Mutating a nanobody against an Arm DNA-binding domain-containing protein

The surface in question is mostly one long, highly charged helix, together with a little of the N-terminal strand and the C-terminal end. It belongs to an Arm DNA-binding domain-containing protein from Cytophagales.

Target sequence: MASIDVLLYTSKVLKNGEHPIMVRLIKDRKPKYISVGMSCSKAMWDDKKNLPAKKHPLATEMIIKIERTKTDARRLLMQLEDEKASFTAEEFTKKLKNQVNV

Starting nanobody (VHH): EVKLVESGGGLVQPGGSLRLSCAASGSISDFIVMGWYRQTPGKQRDLVADILRAGYTKYGDSVKGRFTISRDNTKNTVYLQMNSLKPEDTAVYYCYGESFGDNVYWGQGTQVTVSS

A model of the two together, with the target as the first chain:
């Protein structure tokens, strides 16, 4: 069974002082992290909901990116179905981005 | 508890149109994404289209420009307008939904057959 969730990756600090927003895939007890392509300060992140705070000026855009990335990751995982899913996080992320055309 | 119920499938000639509907029943009123997959015998389900709660859409490459997905959030209903149908579109079409809390729901499927 695999699980997919979202988190602010506070272990990494970007040039602008913020942290990347990540989707975490856990399969066979091994986590893989995929960037949603946006960042957020810890102060503007709601840890209880794992979403940007409502007051964040880009909150709507961030939520859309989070939801799209999470949904696309779940879809790709279902399509693979394969216990041999040995894709790197980079390869998985590349497949996700190639399928997004909004 | 929560069911997704598809309707609108059937037999249509090439070049024709069909409109599929999928309504959620039960206690869940809010889906972060709803959409459609299709499956031919012996193959995996392929994405046809999905639509986020905010209205952003994604389409499978083979249906872009011919199919249009829409949703009514007040009814938790998703619609698929299928135009310029081809024999290759013949499949069982499944409604799909993902709620908050990462619960995933599938409909029972509706047959679409495109044949002269």
């Amino acid at each position: 069974m695999a699980s997919i969730d979202v988190l602010l990756y506070t272990s990494k600090v970007l040039k602008n002082g913020e942290h990347p927003i990540m989707v975490r895939l856990i399969k066979d007890r091994k986590p893989k992290y995929i960037s949603v392509g946006m960042s957020c300060s810890k102060a503007m992140w709601d840890d209880k909901k794992n979403l940007p705070a409502k007051k964040h000026p880009l909150a709507t855009e961030m939520i859309i990116k989070i939801e799209r990335t999470k949904t696309d990751a779940r879809r790709l995982l279902m399509q693979l179905e394969d216990e041999k899913a040995s894709f790197t996080a980079e390869e998985f992320t590349k497949k996700l981005k190639n399928q997004v055309n909004v | 508890e929560v069911k997704l119920v598809e309707s609108g499938g059937g037999l249509v000639q090439p070049g024709g149109s069909l409109r599929l509907s999928c309504a959620a029943s039960g206690s869940i009123s809010d889906f972060i994404v709803m959409g459609w997959y299709r499956q031919t015998p012996g193959k995996q389900r392929d994405l046809v289209a999905d639509i986020l709660r905010a209205g952003y859409t994604k389409y499978g490459d083979s249906v872009k420009g011919r199919f249009t997905i829409s949703r009514d959030n007040t009814k938790n209903t998703v619609y698929l307008q299928m135009n310029s149908l081809k024999p290759e579109d013949t499949a069982v079409y499944y409604c799909y939904g993902e709620s908050f809390g990462d619960n995933v729901y599938w409909g029972q499927g509706t047959q679409v057959t495109v044949s002269s």

All structures and outcomes here are computed, not measured. Residues are numbered sequentially along each chain, without an antibody scheme. Each step makes one mutation in the incumbent, the best nanobody so far. The starting design cannot be placed on the target with confidence.

1. Against the target, Leu52→Ile in CDR2 makes for a worse predicted binder. The mutation keeps the size and hydrophobicity of the side chain but moves its branch point next to the backbone. Neither design has a reliable pose, so contacts cannot explain the loss.

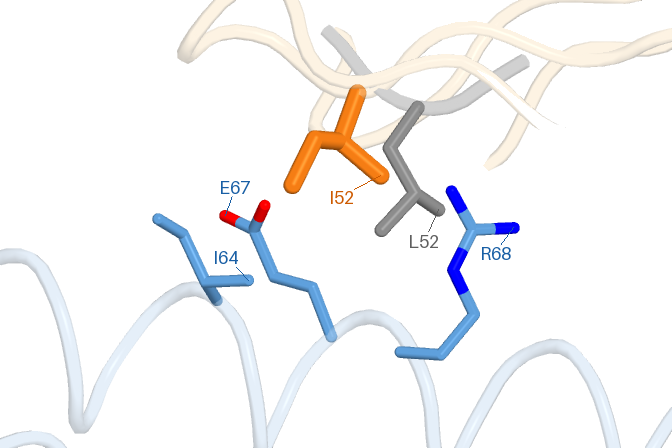
Leu52→Ile with target Ile64, Glu67 and Arg68, showing the old side chain in gray, the new one in orange and target residues in blue, as in all close-ups. Each close-up shows one of several predicted models, with close polar atoms joined by dashes; the description keeps to bonds found in a majority of the models.

2. With Lys58→Tyr in CDR2, the nanobody is expected to bind more loosely than the incumbent. A flexible positive side chain gives way to a neutral aromatic one, but the placement stays too uncertain to say what either touches.

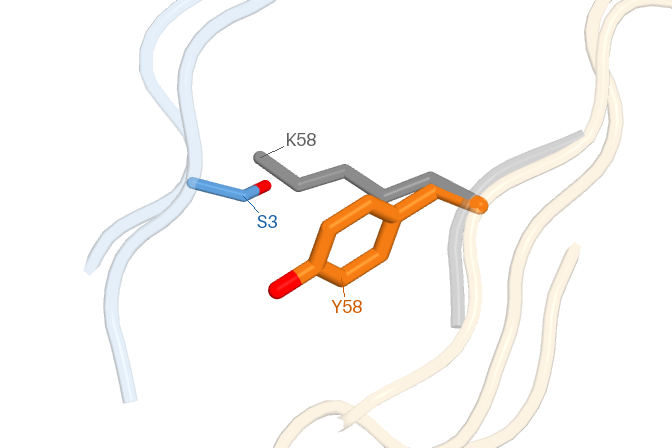
Lys58→Tyr with target Ser3, the old binder overlaid on the new pose.

3. Predicted binding strength for Asp50→Asn, also in CDR2, seems lower than for the incumbent. Asparagine keeps roughly the same shape and removes the charge. That hints that the charge is useful, though there is no dependable pose in which to look for its partner.

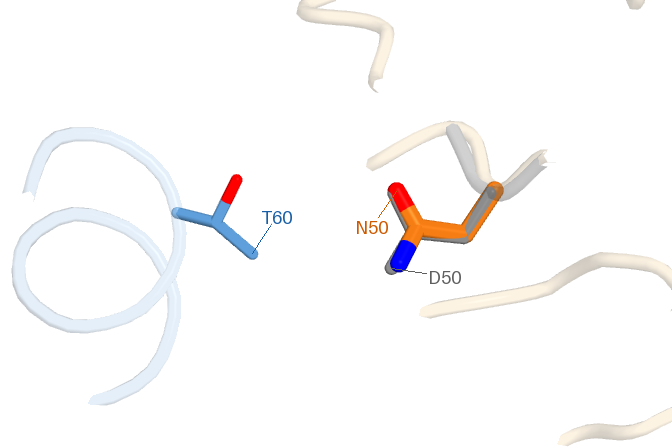
Asp50→Asn with target Thr60, the old binder overlaid on the new pose.

4. The Val33→Arg variant looks like a worse binder than the incumbent in the prediction. A small hydrophobic residue in CDR1 becomes long and positive. The nanobody still finds no convincing orientation, so the cause remains open.

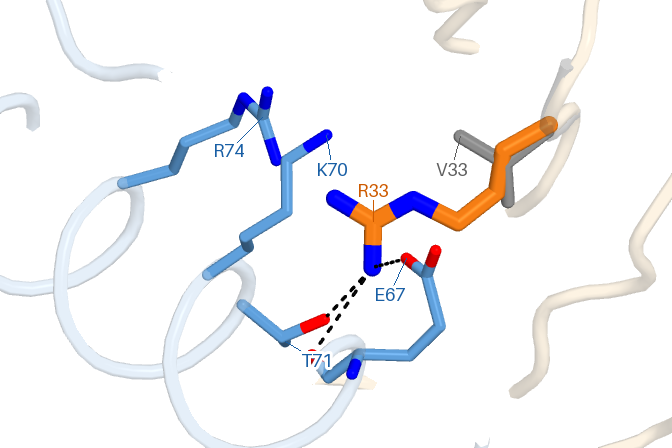
Val33→Arg with target Glu67, Lys70, Thr71 and Arg74, the old binder overlaid on the new pose.

5. Built from the incumbent, the Leu52→Asp variant is computed to be the weaker binder. Losing a hydrophobic side chain in CDR2 may be the cost, but there are no trustworthy contacts to check this against. The starting design remains the incumbent.

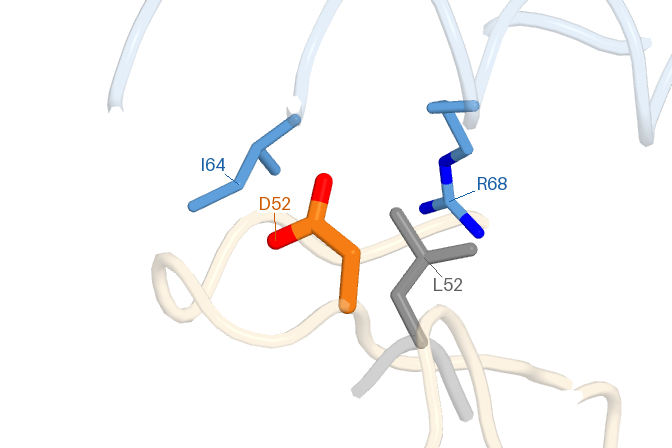
Leu52→Asp with target Ile64 and Arg68.

6. Tyr56→His in CDR2 makes for a better predicted binder and is carried forward. For the first time the nanobody has a well-defined place on the helix. His56 rests against target Ile64 and hydrogen-bonds to target Arg68 through both backbone and side chain. Histidine is smaller than tyrosine and, when neutral, has a ring nitrogen that can accept a hydrogen bond from arginine, which plausibly explains the fit.

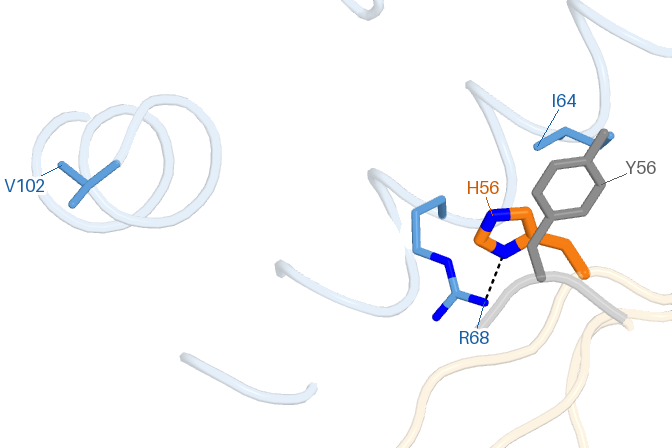
Tyr56→His with target Ile64, Arg68 and Val102.

7. With Asp50→Gln, binding is expected to be far looser than for the new incumbent. Asp50 forms salt bridges to target Arg68 and Arg75, two turns apart on the same face of the helix. Neutral glutamine cannot make those bridges, and the pose becomes uncertain. This fits the earlier loss with asparagine and suggests that the arginine pair needs a countercharge.

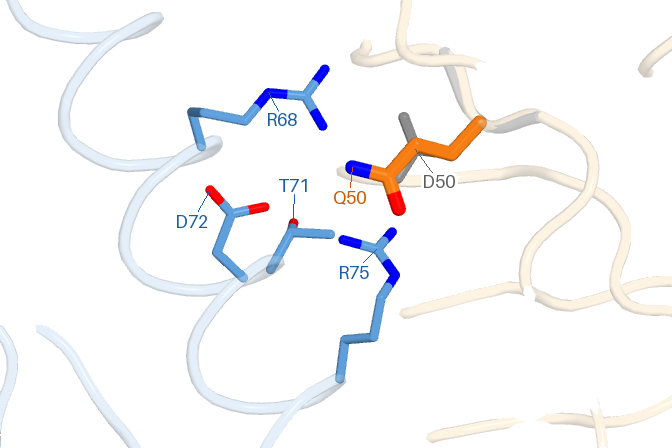
Asp50→Gln with target Arg68, Thr71, Asp72 and Arg75, the variant overlaid on the earlier design's pose.

8. Modelled binding strength for Lys58→Arg seems level with the incumbent, so lysine stays. Either side chain lies along target Arg68 and forms a salt bridge to target Asp72, close to the like charges of Arg68 and Arg75. The pose does shift: the binder's Tyr96, Glu98 and Asp102 gain packing against target Arg75, Thr71 and Arg74, respectively. Meanwhile target Arg75 loses its contact with binder Leu47 and its bridge to Asp50, and His56 loses a hydrogen bond to target Arg68. The gains and losses appear to cancel.

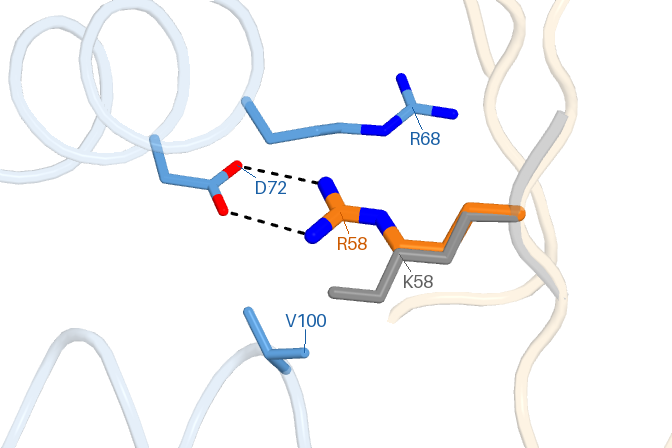
Lys58→Arg with target Arg68, Asp72 and Val100, the old binder overlaid on the new pose.

9. The Leu52→Tyr variant looks like a far worse binder than the incumbent in the prediction. Leu52 nestles against target Ile64, Glu67 and Arg68, where even the charged residues offer nonpolar stems to lean on. With tyrosine there is no longer a reliable pose, probably because the large, rigid ring does not fit so close to the helix.

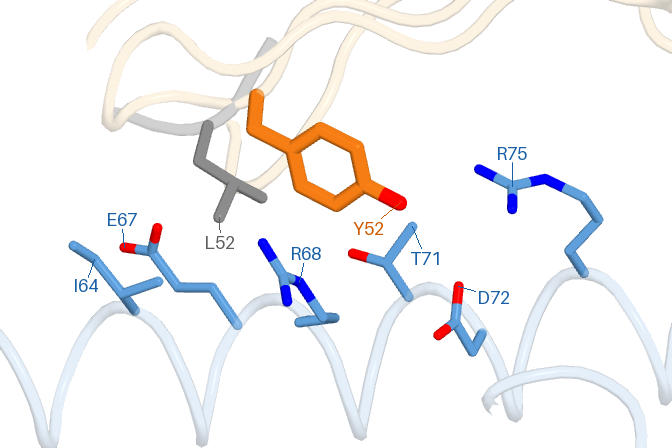
Leu52→Tyr with target Ile64, Glu67, Arg68, Thr71, Asp72 and Arg75.

10. Made from the incumbent, the Asp50→Glu variant is computed to be much the weaker binder. The negative charge survives, yet the pose in which Asp50 bridges target Arg68 and Arg75 gives way to an uncertain one. Charge alone is apparently not enough: one extra methylene may carry the carboxylate past the spot where it can serve both arginines.

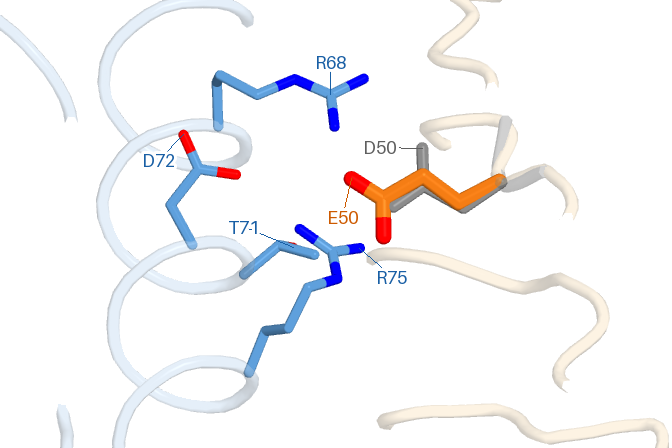
Asp50→Glu with target Arg68, Thr71, Asp72 and Arg75, the variant overlaid on the earlier design's pose.

11. Asp102→Leu in CDR3 makes for a far worse predicted binder. The aspartate forms a salt bridge to target Arg74. Leucine has a similar branched outline but offers neither charge nor side-chain hydrogen bonds, and confidence in the placement is lost. This part of the target seems to need a polar partner.

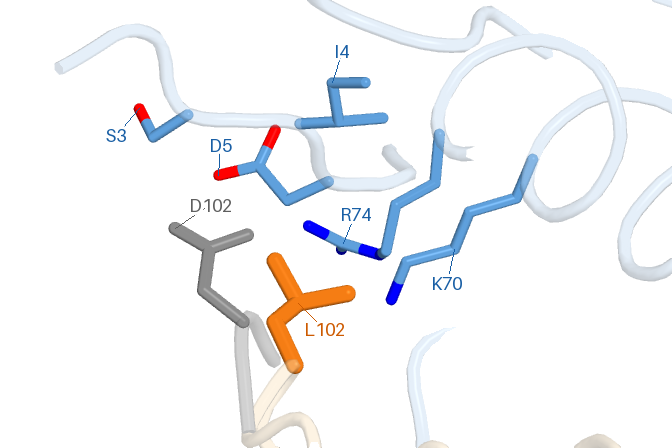
Asp102→Leu with target Ser3, Ile4, Asp5, Lys70 and Arg74, the variant overlaid on the earlier design's pose.

12. With Asp102→Glu, binding is expected to be on par with the incumbent, which keeps its aspartate. Glutamate preserves the salt bridge to target Arg74. Elsewhere, binder Leu52 loses contact with target Ile64, and binder Trp106 with target Met78, at no evident cost. The same lengthening that fails at position 50 is tolerated here, perhaps because CDR3 has more room to adjust.

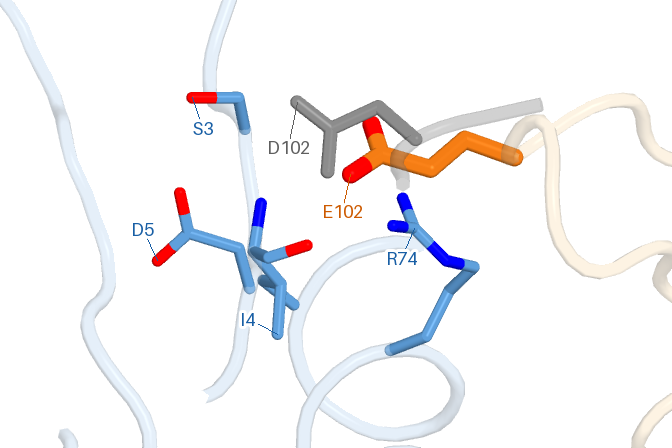
Asp102→Glu with target Ser3, Ile4, Asp5 and Arg74.

13. Predicted binding strength for Leu52→Ile now seems higher than for the incumbent, and the mutation is kept alongside His56. Isoleucine retains the packing against target Ile64, Glu67 and Arg68 and also reaches Thr71. Binder Ile32 comes into contact with target Lys70, and the backbone of binder Ala54 hydrogen-bonds to target Glu67, although binder Trp106 leaves target Met78. This same mutation is a loss in step 1, when position 56 is still tyrosine. A subtle change of shape may pay off only once the loop is seated.

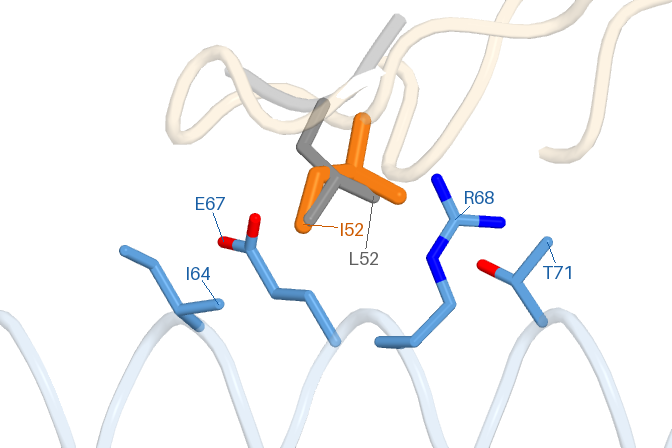
Leu52→Ile with target Ile64, Glu67, Arg68 and Thr71.

14. The Ile32→Leu variant looks like a far better binder in the prediction and becomes the incumbent. Both isomers at this CDR1 position lie against target Glu67 and Lys70, and the new contact is over in CDR3, between Val104 and target Arg74. Moving the branch away from the backbone may let the loops settle better, but the contacts do not account for so large a gain.

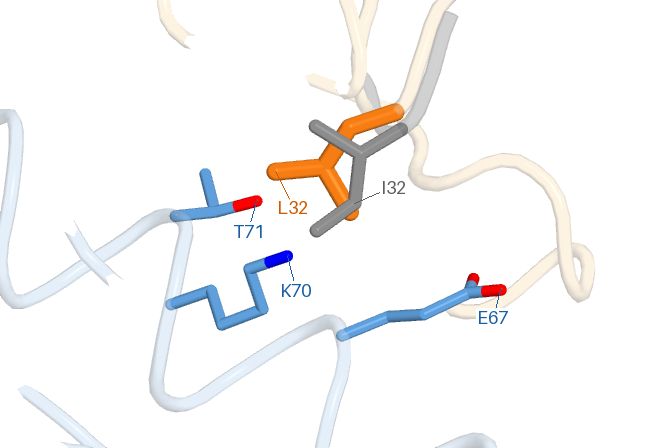
Ile32→Leu with target Glu67, Lys70 and Thr71.

15. Built from this incumbent, the His56→Tyr reversion is computed to be much the weaker binder. His56 touches target Ile64 and Arg68 and holds the latter through backbone and side-chain hydrogen bonds. Restoring tyrosine leaves the orientation uncertain again, even with Leu32 and Ile52 present. Those later gains therefore appear to depend on the histidine.

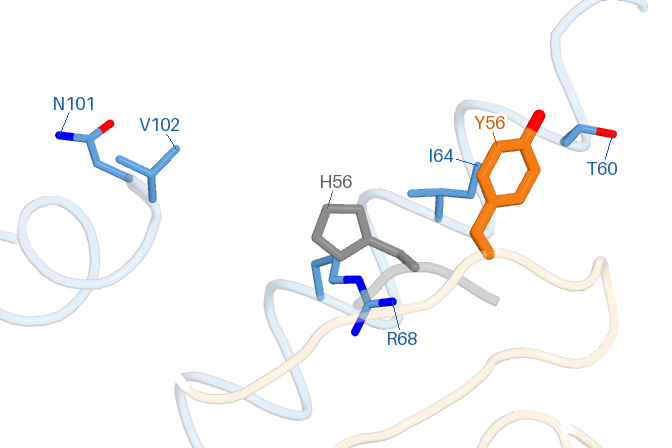
His56→Tyr with target Thr60, Ile64, Arg68, Asn101 and Val102.

16. Asp102→Asn leaves predicted binding essentially unchanged and is not adopted. Both residues sit against target Ser3 and hydrogen-bond to the backbone of target Ile4. Asparagine trades the salt bridge for hydrogen bonds to target Arg74 and Asp5, while binder Trp106 regains contact with target Met78. Taken with the leucine and glutamate results, this suggests that position 102 needs polar contacts more than a formal charge.

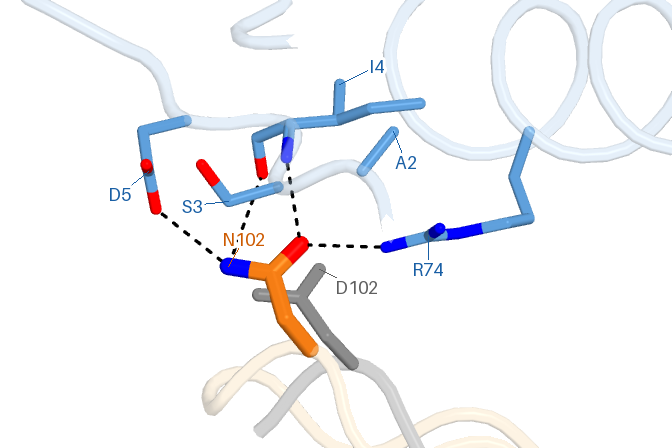
Asp102→Asn with target Ala2, Ser3, Ile4, Asp5 and Arg74.

17. With His56→Phe, binding is expected to be far looser than for the incumbent, so histidine stays. Phenylalanine cannot reproduce the side-chain hydrogen bond to target Arg68, and no dependable pose emerges. Tyrosine's hydroxyl is thus unlikely to be its only problem. Both six-membered rings are larger than histidine's and lack its nitrogens, and these steps do not separate size from hydrogen bonding.

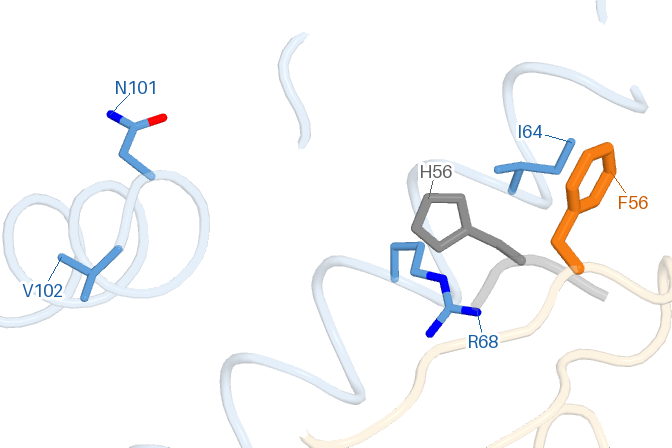
His56→Phe with target Ile64, Arg68, Asn101 and Val102.

The best design overall is the one from step 14, carrying Ile32→Leu + Leu52→Ile + Tyr56→His. It is predicted to bind far better than the start, with a confidently modelled interface.

Final nanobody: EVKLVESGGGLVQPGGSLRLSCAASGSISDFLVMGWYRQTPGKQRDLVADIIRAGHTKYGDSVKGRFTISRDNTKNTVYLQMNSLKPEDTAVYYCYGESFGDNVYWGQGTQVTVSS

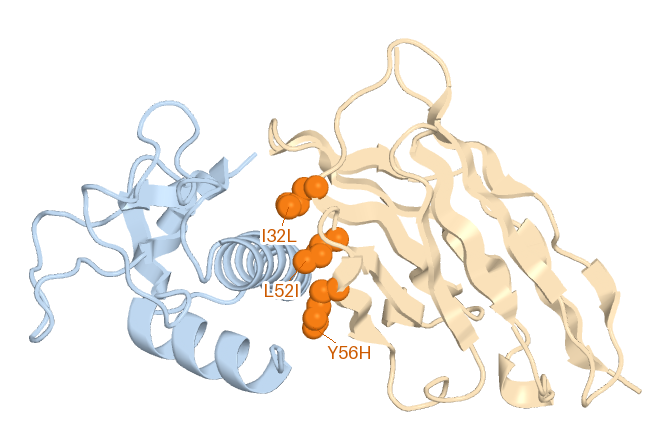
The whole final complex, with the target in pale blue, the binder in pale orange and the side chains changed by Ile32→Leu + Leu52→Ile + Tyr56→His as orange spheres.

Against this target, the predictions favor a CDR2 closely fitted to the helix: histidine at 56 to engage target Ile64 and Arg68, a short carboxylate at 50 between target Arg68 and Arg75, and a compact aliphatic residue at 52, preferably isoleucine once His56 is present. Either lysine or arginine at 58 can pair with target Asp72. In CDR1 they favor leucine at 32 against target Glu67 and Lys70, and in CDR3 a polar partner for target Arg74 at 102, whether aspartate, glutamate or asparagine.

Other contacts in the final model go untested. Binder Arg53 and Glu98 form salt bridges to target Glu67 and Arg74, respectively, framework Tyr37 and Leu47 meet target Arg75, and binder Tyr96 and Val104 cover target Met78.

The changes to avoid in the binder are tyrosine or phenylalanine at 56, neutralizing or lengthening Asp50, tyrosine at 52 and leucine at 102. Aspartate at 52 and arginine in place of Val33, which ends up against target Thr71, are also disfavored, though both are tried only before the nanobody has a defined pose.